# Substitutions at the interface of a nanobody with HxsD

The target is the His-Xaa-Ser system protein HxsD from Gammaproteobacteria, possibly a single domain of it: MTWPVTLKLDSAAYPLSVVQRAAYSLANTVAIQVGIETNQISLTAHPAEARLTLSPEQAHSLILQHLNDFALRDHINRETAGLREVLARAALAGCGVSQ

The starting binder is a 124-residue nanobody: QVQLQESGGGLVQAGESLRLSCAASGGTFSSYGMGWFRQAPGKEREFVASISRRGVIVYAMDFVKGRFTISRDNSKNTLYLQMNSLKPEDTAVYYCAASRSPEGGVLEDDYDYWGQGTQVTVSS

Co-folded model of the target and the binder:
């Protein structure tokens, strides 16, 4: 595997918001460009301005790890959005009732 | 509130290059996600490119196709769009936008502050 590291992602499995958050979280480690295509998201990564050597294989693994982490977070957020709204409203009501 | 002023637009011939600038004032430029949008006559405003606070770049590949380069210079509070190999279909008003989200975004609703736009006209 050589630089640049490239990935083609199914946008249904990895929505753009997930890809952007993963890329942002890795900005100090890899320099990432994202391309929006009809049904795909393309990701191109180079080593960031770091003194330590990073292999293309290590970068590929880190990118996948962060993509999958943010994809899981997105899924959980969507599944729990109704509950979090109820809890947030309850917390705000408690704060607004001063005794 | 940040204020944005685009410049560098004009009339060019197909195949030529043009560099757009967007000067920011009245805010902390380095904390914003920044983007370029364009609106051709009779069309909806469309995303061109964005650059996050940390330098993550997103392009609309369907029409950019490697011809445009977004960059930012935080020491000058300036966003740039280098446009190469211009085509008549690139004729539009180009808008600079800033988002309080450091990531920026690809939708108009992701952006809180907008410039007035600069006209780019590409003749065949």
């Amino acid at each position: 595997m050589t630089w640049p590291v490239t990935l083609k992602l199914d946008s249904a499995a990895y929505p753009l918001s997930v890809v952007q958050r993963a890329a942002y979280s890795l900005a100090n480690t890899v320099a990432i460009q994202v391309g929006i295509e009809t049904n795909q998201i393309s990701l191109t990564a180079h080593p960031a301005e770091a003194r330590l050597t990073l292999s293309p294989e290590q970068a590929h693994s880190l990118i996948l790890q962060h993509l999958n982490d943010f994809a899981l977070r997105d899924h959980i957020n969507r599944e729990t959005a109704g509950l979090r709204e109820v809890l947030a409203r309850a917390a705000l009501a408690g704060c607004g009732v001063s005794q | 509130q940040v204020q944005l002023q685009e410049s560098g637009g004009g009339l060019v011939q197909a195949g030529e290059s043009l560099r757009l600038s967007c000067a920011a004032s009245g805010g902390t430029f380095s904390s914003y996600g920044m983007g370029w949008f364009r609106q051709a006559p009779g069309k909806e405003r469309e995303f061109v490119a964005s650059i996050s606070r940390r330098g993550v770049i997103v392009y609309a590949m369907d029409f950019v196709k490697g011809r445009f380069t977004i960059s930012r210079d935080n020491s000058k509070n300036t966003l740039y769009l280098q446009m190469n190999s211009l085509k008549p279909e690139d004729t539009a008003v180009y808008y600079c936008a800033a988002s309080r989200s450091p990531e920026g975004g690809v939708l108009e609703d992701d952006y809180d502050y907008w410039g007035q736009g600069t006209q780019v006209t590409v003749s065949s």

The site comprises a target helix bearing L16, A23, Y24 and A27, a strand from I32 to I36, and the loop that follows. Binder residues I57 and Y59 in CDR2, together with framework M61, pair with the strand through backbone hydrogen bonds. Side chains from CDR2 and CDR3 surround target Y24.

All structures and binding effects are computed, not measured. Numbering is sequential along each chain and follows no antibody scheme. Each mutant is built on and compared with the baseline, the best design up to that point.

## CDR3 at the target helix

E103V replaces a CDR3 glutamate that rests against target Y24. The mutant is predicted to bind much more tightly and becomes the baseline. V103 keeps the contact and also reaches target Q20. A compact nonpolar side chain probably costs less to bury here than a carboxylate, which must shed water.

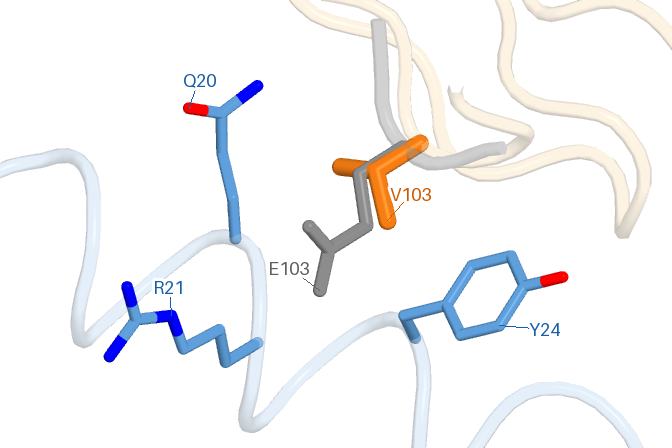
E103V beside target Q20, R21 and Y24, with the old side chain gray, the new one orange and the target's residues blue. These views use one predicted model apiece and draw its polar contacts as dashes; a bond that most other predictions lack is treated as absent in the text.

## CDR2 and neighboring CDR3 positions

S52R/Y59H alters a serine touching target Y24 and a tyrosine whose backbone pairs with target V34 and I36. Predicted binding is much weaker, and no reliable complex emerges. Arginine may be too large for the space beside target Y24, although its effect cannot be separated from the histidine's.

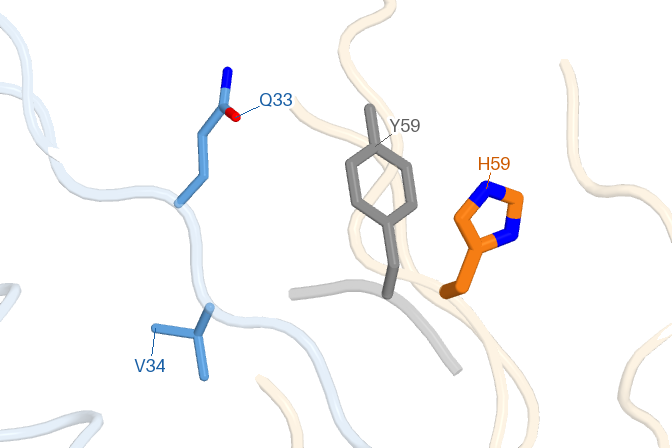
Y59H with target Q33 and V34.

S52Q/V56L/I57M changes more of CDR2. In the baseline, S52 meets target Y24, V56 meets target A23, and I57 lies against target Q33 while pairing with the backbone of I32 and V34. This mutant is predicted to bind far more weakly. Its placement is uncertain, so crowding by the larger residues at 52 and 56 is only a possibility.

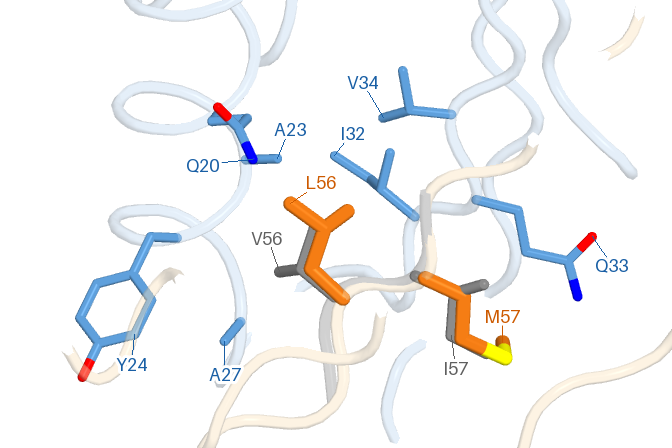
V56L and I57M near target A23, Y24, A27 and I32 to V34.

R100L/V103E/E108D replaces the valine contacting target Q20 and Y24, along with two CDR3 residues that make no lasting contact. The combination is predicted to bind more weakly. E103 touches target Y24 but not Q20, and binder P102 loses its contact with that tyrosine. Reversal of the earlier E103V gain is the likeliest cause.

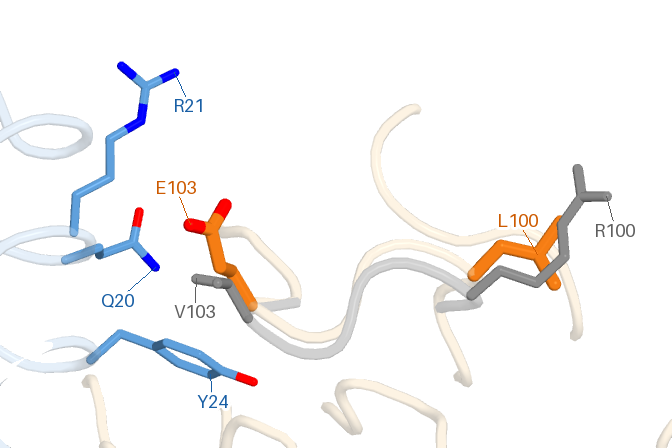
V103E and R100L, shown with target Q20, R21 and Y24.

## Around binder position 54

In R54I/V103P, the outgoing CDR2 arginine lies against target Y24 and A27 and hydrogen-bonds to the Y24 backbone, while the valine touches target Q20 and Y24. Modelled binding is much weaker, with no dependable arrangement of the chains. Isoleucine cannot donate a side-chain hydrogen bond and proline constrains the loop, so either could contribute.

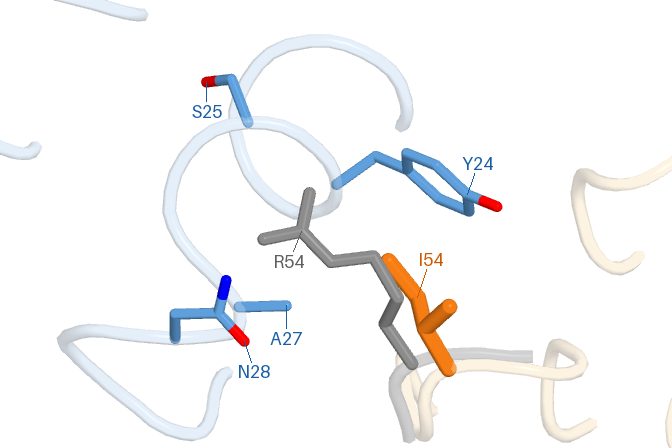
R54I beside target Y24, S25, A27 and N28.

R53Y/R54K exchanges the same arginine and its neighbor R53, which only grazes target Y24. The pair is predicted to bind far more weakly, and its contacts cannot be assigned. Lysine retains the positive charge, suggesting that charge alone may be insufficient, but the new tyrosine could also be responsible.

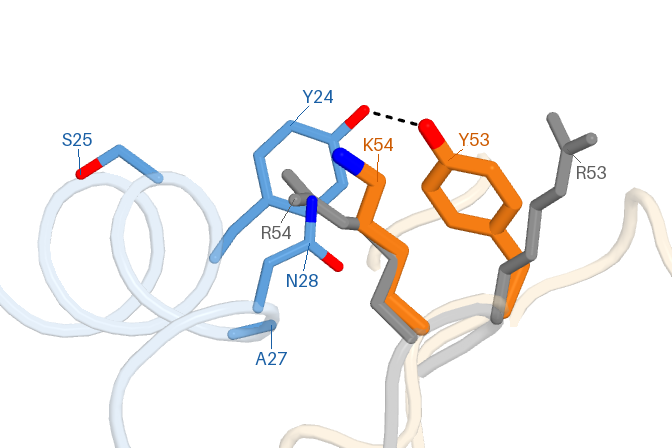
R54K and R53Y with target Y24, S25, A27 and N28.

R54A alone trims the side chain that meets target Y24 and A27 to a methyl group. The nanobody is predicted to bind much more weakly and has no well-defined position on the target. This isolates the importance of R54, whose long reach and hydrogen-bonding guanidinium group probably help secure this end of the helix.

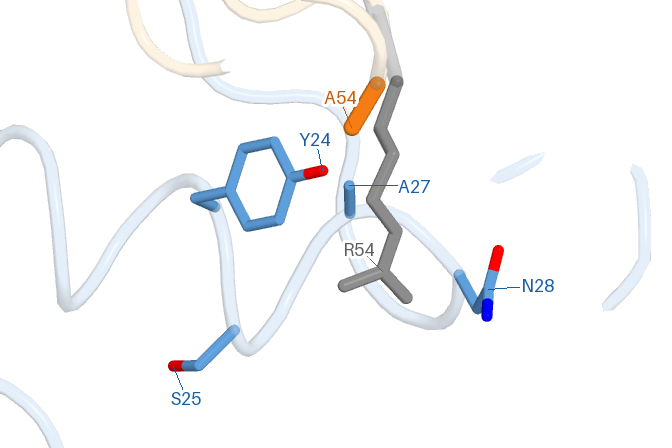
R54A near target Y24, S25, A27 and N28.

## The strand pairing and its flanks

V58P affects a CDR2 valine in contact with target Q20, V34 and I36. Binding is predicted to be far weaker, and the model yields no trustworthy complex. Proline restricts the backbone and lacks an amide hydrogen, so it plausibly distorts the segment through which binder residues 57 and 59 pair with the target.

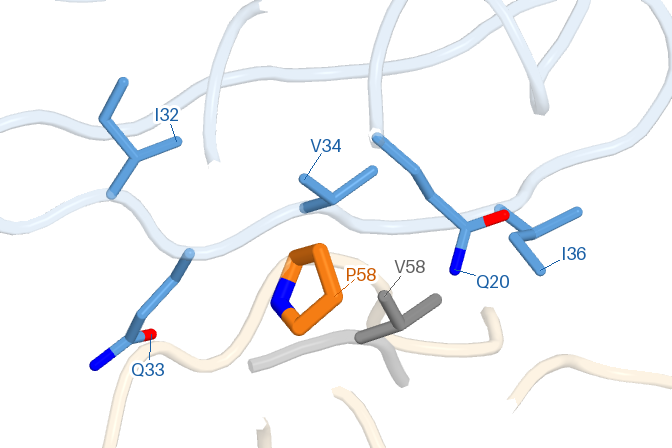
V58P laid onto the baseline's pose, with target Q20, I32, Q33, V34 and I36.

S52L/V103L places leucine at two positions bordering target Y24, of which 103 also touches target Q20. The mutant is predicted to bind more weakly. Both leucines keep those contacts and L103 adds a backbone hydrogen bond to target Q20, but binder V58 no longer touches that glutamine. Extra bulk at either position may disturb the fit nearby.

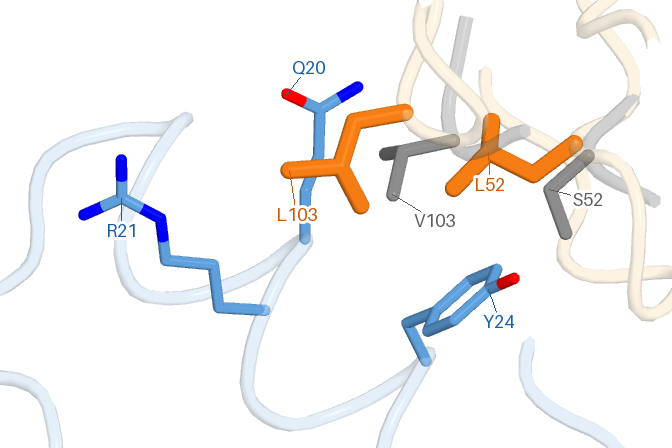
V103L and S52L with target Q20, R21 and Y24.

I57S/Y59L changes two residues that pair with the target strand, with I57 also leaning on target Q33. Weaker binding is predicted. The backbone bonds persist, but the contact with target Q33 passes from position 57 to L59, and binder P102 leaves target Y24. Serine may support the pairing less well than the strand-favoring isoleucine, though neither substitution is tested alone.

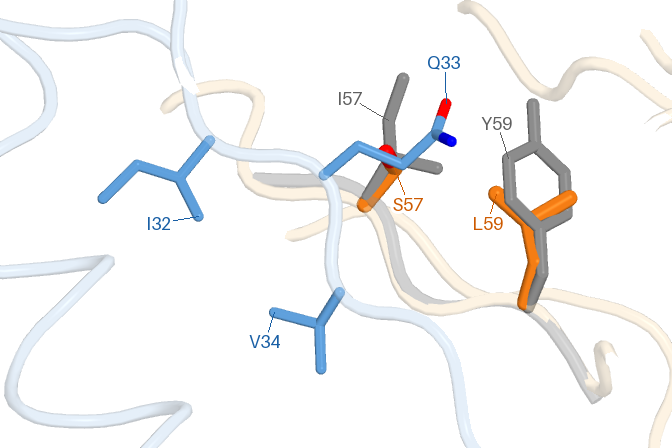
Y59L and I57S along target I32, Q33 and V34.

P102K replaces a CDR3 proline resting on target Y24. Predicted binding is essentially unchanged, and the baseline keeps proline. K102 touches the same tyrosine, which suggests that the proline ring is not specifically required.

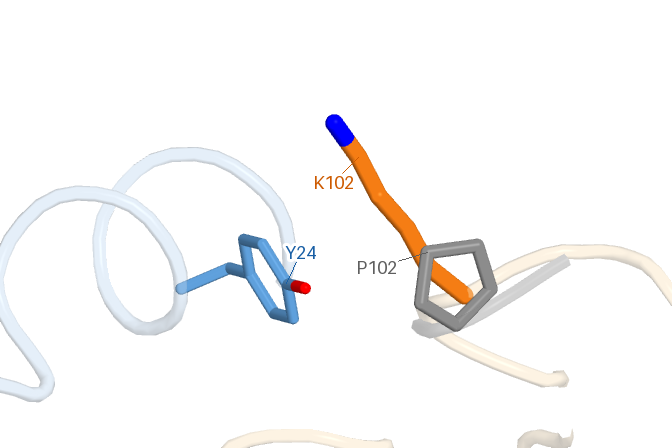
P102K beside target Y24.

V58S puts a small polar residue where valine contacts target Q20, V34 and I36. This mutant is predicted to bind more weakly. S58 hydrogen-bonds to target Q20 but gives up the nonpolar contacts, while binder I57 loses its backbone bond to target I32 and its contact with Q33. The new bond apparently cannot compensate for leaving a hydrophobic patch uncovered.

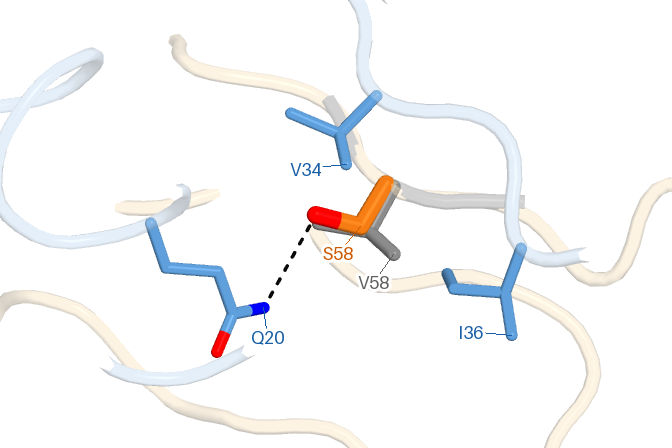
V58S with target Q20, V34 and I36.

Y59F removes the hydroxyl from a residue whose backbone bonds to target V34 and I36. The mutant is predicted to bind about as tightly as the baseline and is not carried forward. F59 preserves the pairing, consistent with the hydroxyl contributing little.

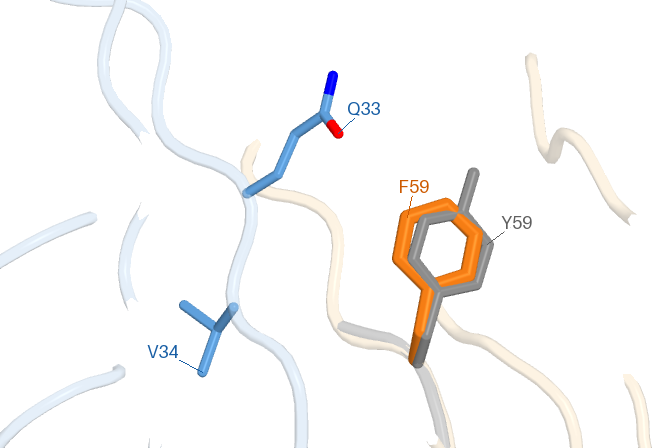
Y59F beside target Q33 and V34.

S52A/Y59H modifies the serine against target Y24 and the tyrosine paired with target V34 and I36. Together they are predicted to weaken binding. Both positions retain their contacts, although binder I57 no longer touches target Q33. The contacts do not reveal which substitution is responsible, but the milder loss than with S52R/Y59H suggests that alanine fits position 52 better than arginine.

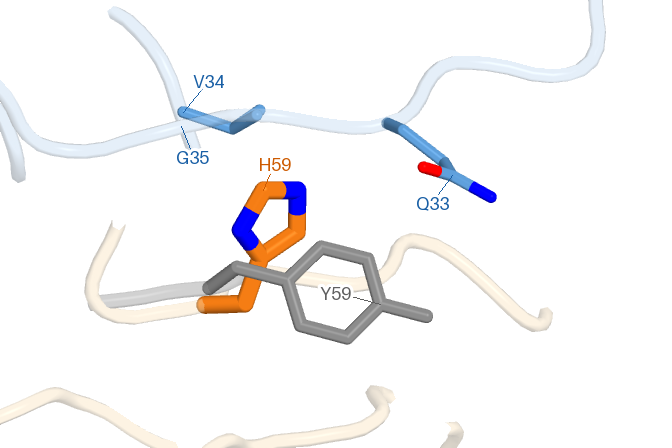
Y59H with target Q33, V34 and G35.

## Between helix and strand

V58F/Y59L/V103E is built on a baseline that still carries only E103V. There, V58 touches target Q20, V34 and I36, Y59 pairs with the strand, and V103 meets target Q20 and Y24. The mutant is predicted to bind more tightly, and all three substitutions enter the baseline.

F58 keeps the valine's contacts and extends to target L16, while L59 adds contact with target Q33. E103 retains both of its neighbors and forms a backbone hydrogen bond to target Q20, whereas binder P102 loses target Y24. Fuller coverage of the hydrophobic patch by phenylalanine is a plausible explanation, since the other two substitutions appeared earlier in mutants with weaker predicted binding. No mutant isolates V58F, however.

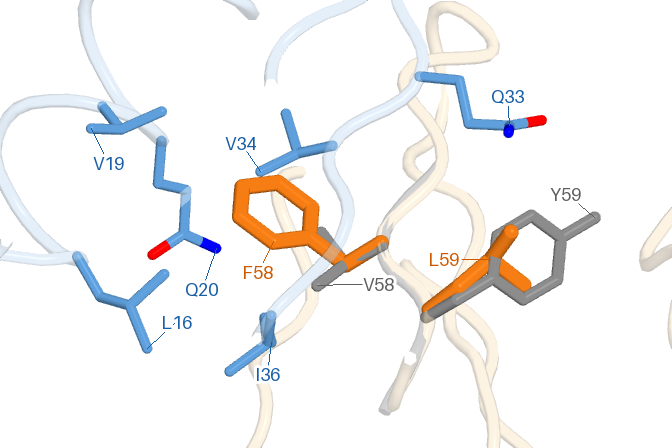
V58F and Y59L among target L16, V19, Q20, Q33, V34 and I36.

V56I adds a carbon to the CDR2 side chain resting on target A23. The result is predicted to bind much more weakly. I56 nevertheless reaches target A27 and I32 as well as A23, and binder R54 gains a hydrogen bond to target N28. These contacts do not explain the loss, though strain in a confined space is possible.

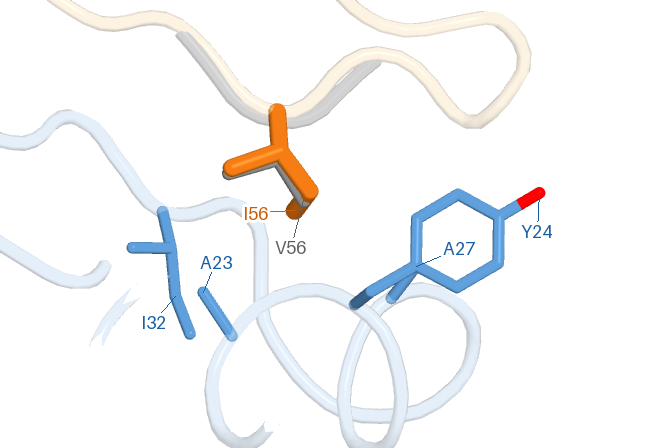
V56I with target A23, Y24, A27 and I32.

L59Y/S101G replaces the leucine that touches target Q33 and pairs with V34 and I36, plus a CDR3 serine with no persistent contact. Tighter binding is predicted, making this mutant the baseline. Y59 keeps the pairing without the Q33 contact, and G101 has no stable partner. Binder R54 gains contact with target N28 and loses its bond to the target Y24 backbone. The contacts offer no clear cause: tyrosine may favor the strand conformation, or glycine may let CDR3 relax.

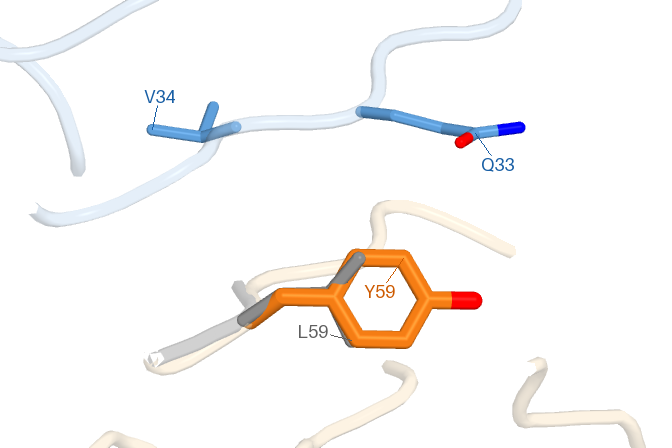
L59Y beside target Q33 and V34.

## The interface as a whole

The best design carries V58F/S101G relative to the start, with positions 59 and 103 back at their original residues: QVQLQESGGGLVQAGESLRLSCAASGGTFSSYGMGWFRQAPGKEREFVASISRRGVIFYAMDFVKGRFTISRDNSKNTLYLQMNSLKPEDTAVYYCAASRGPEGGVLEDDYDYWGQGTQVTVSS

It is predicted to bind much more tightly than the starting nanobody, and its interface is modelled with confidence. At the edge of the site, binder D62 hydrogen-bonds to target T38 but lies close to the like charge of target E37.

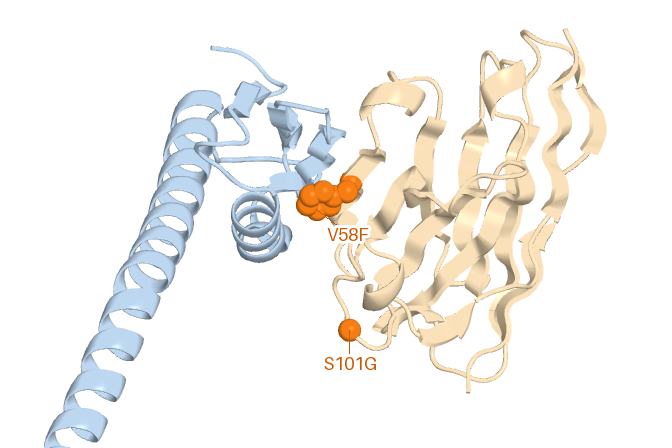
The final complex, with the target pale blue, the binder pale orange and side chains that differ from the start as orange spheres.

The predictions favor a binder that pairs with the target's I32 to I36 strand through the backbone of positions 57, 59 and 61, while enclosing target Y24 with side chains. Isoleucine suits position 57, and either tyrosine or phenylalanine suits 59. Position 58 calls for a hydrophobic residue, with phenylalanine bridging helix and strand in the best design. Along the helix, the predictions favor arginine at 54, valine at 56 and probably a small serine at 52, although that position is only varied in combination.

CDR3 appears more adaptable. Position 102 tolerates lysine, and valine is favored at 103 in the starting background, yet the best design has glutamate there alongside F58 and G101. The predictions argue against removing R54, enlarging V56, or placing proline or a small polar residue at 58, and they caution against treating an added contact or hydrogen bond as a gain in itself.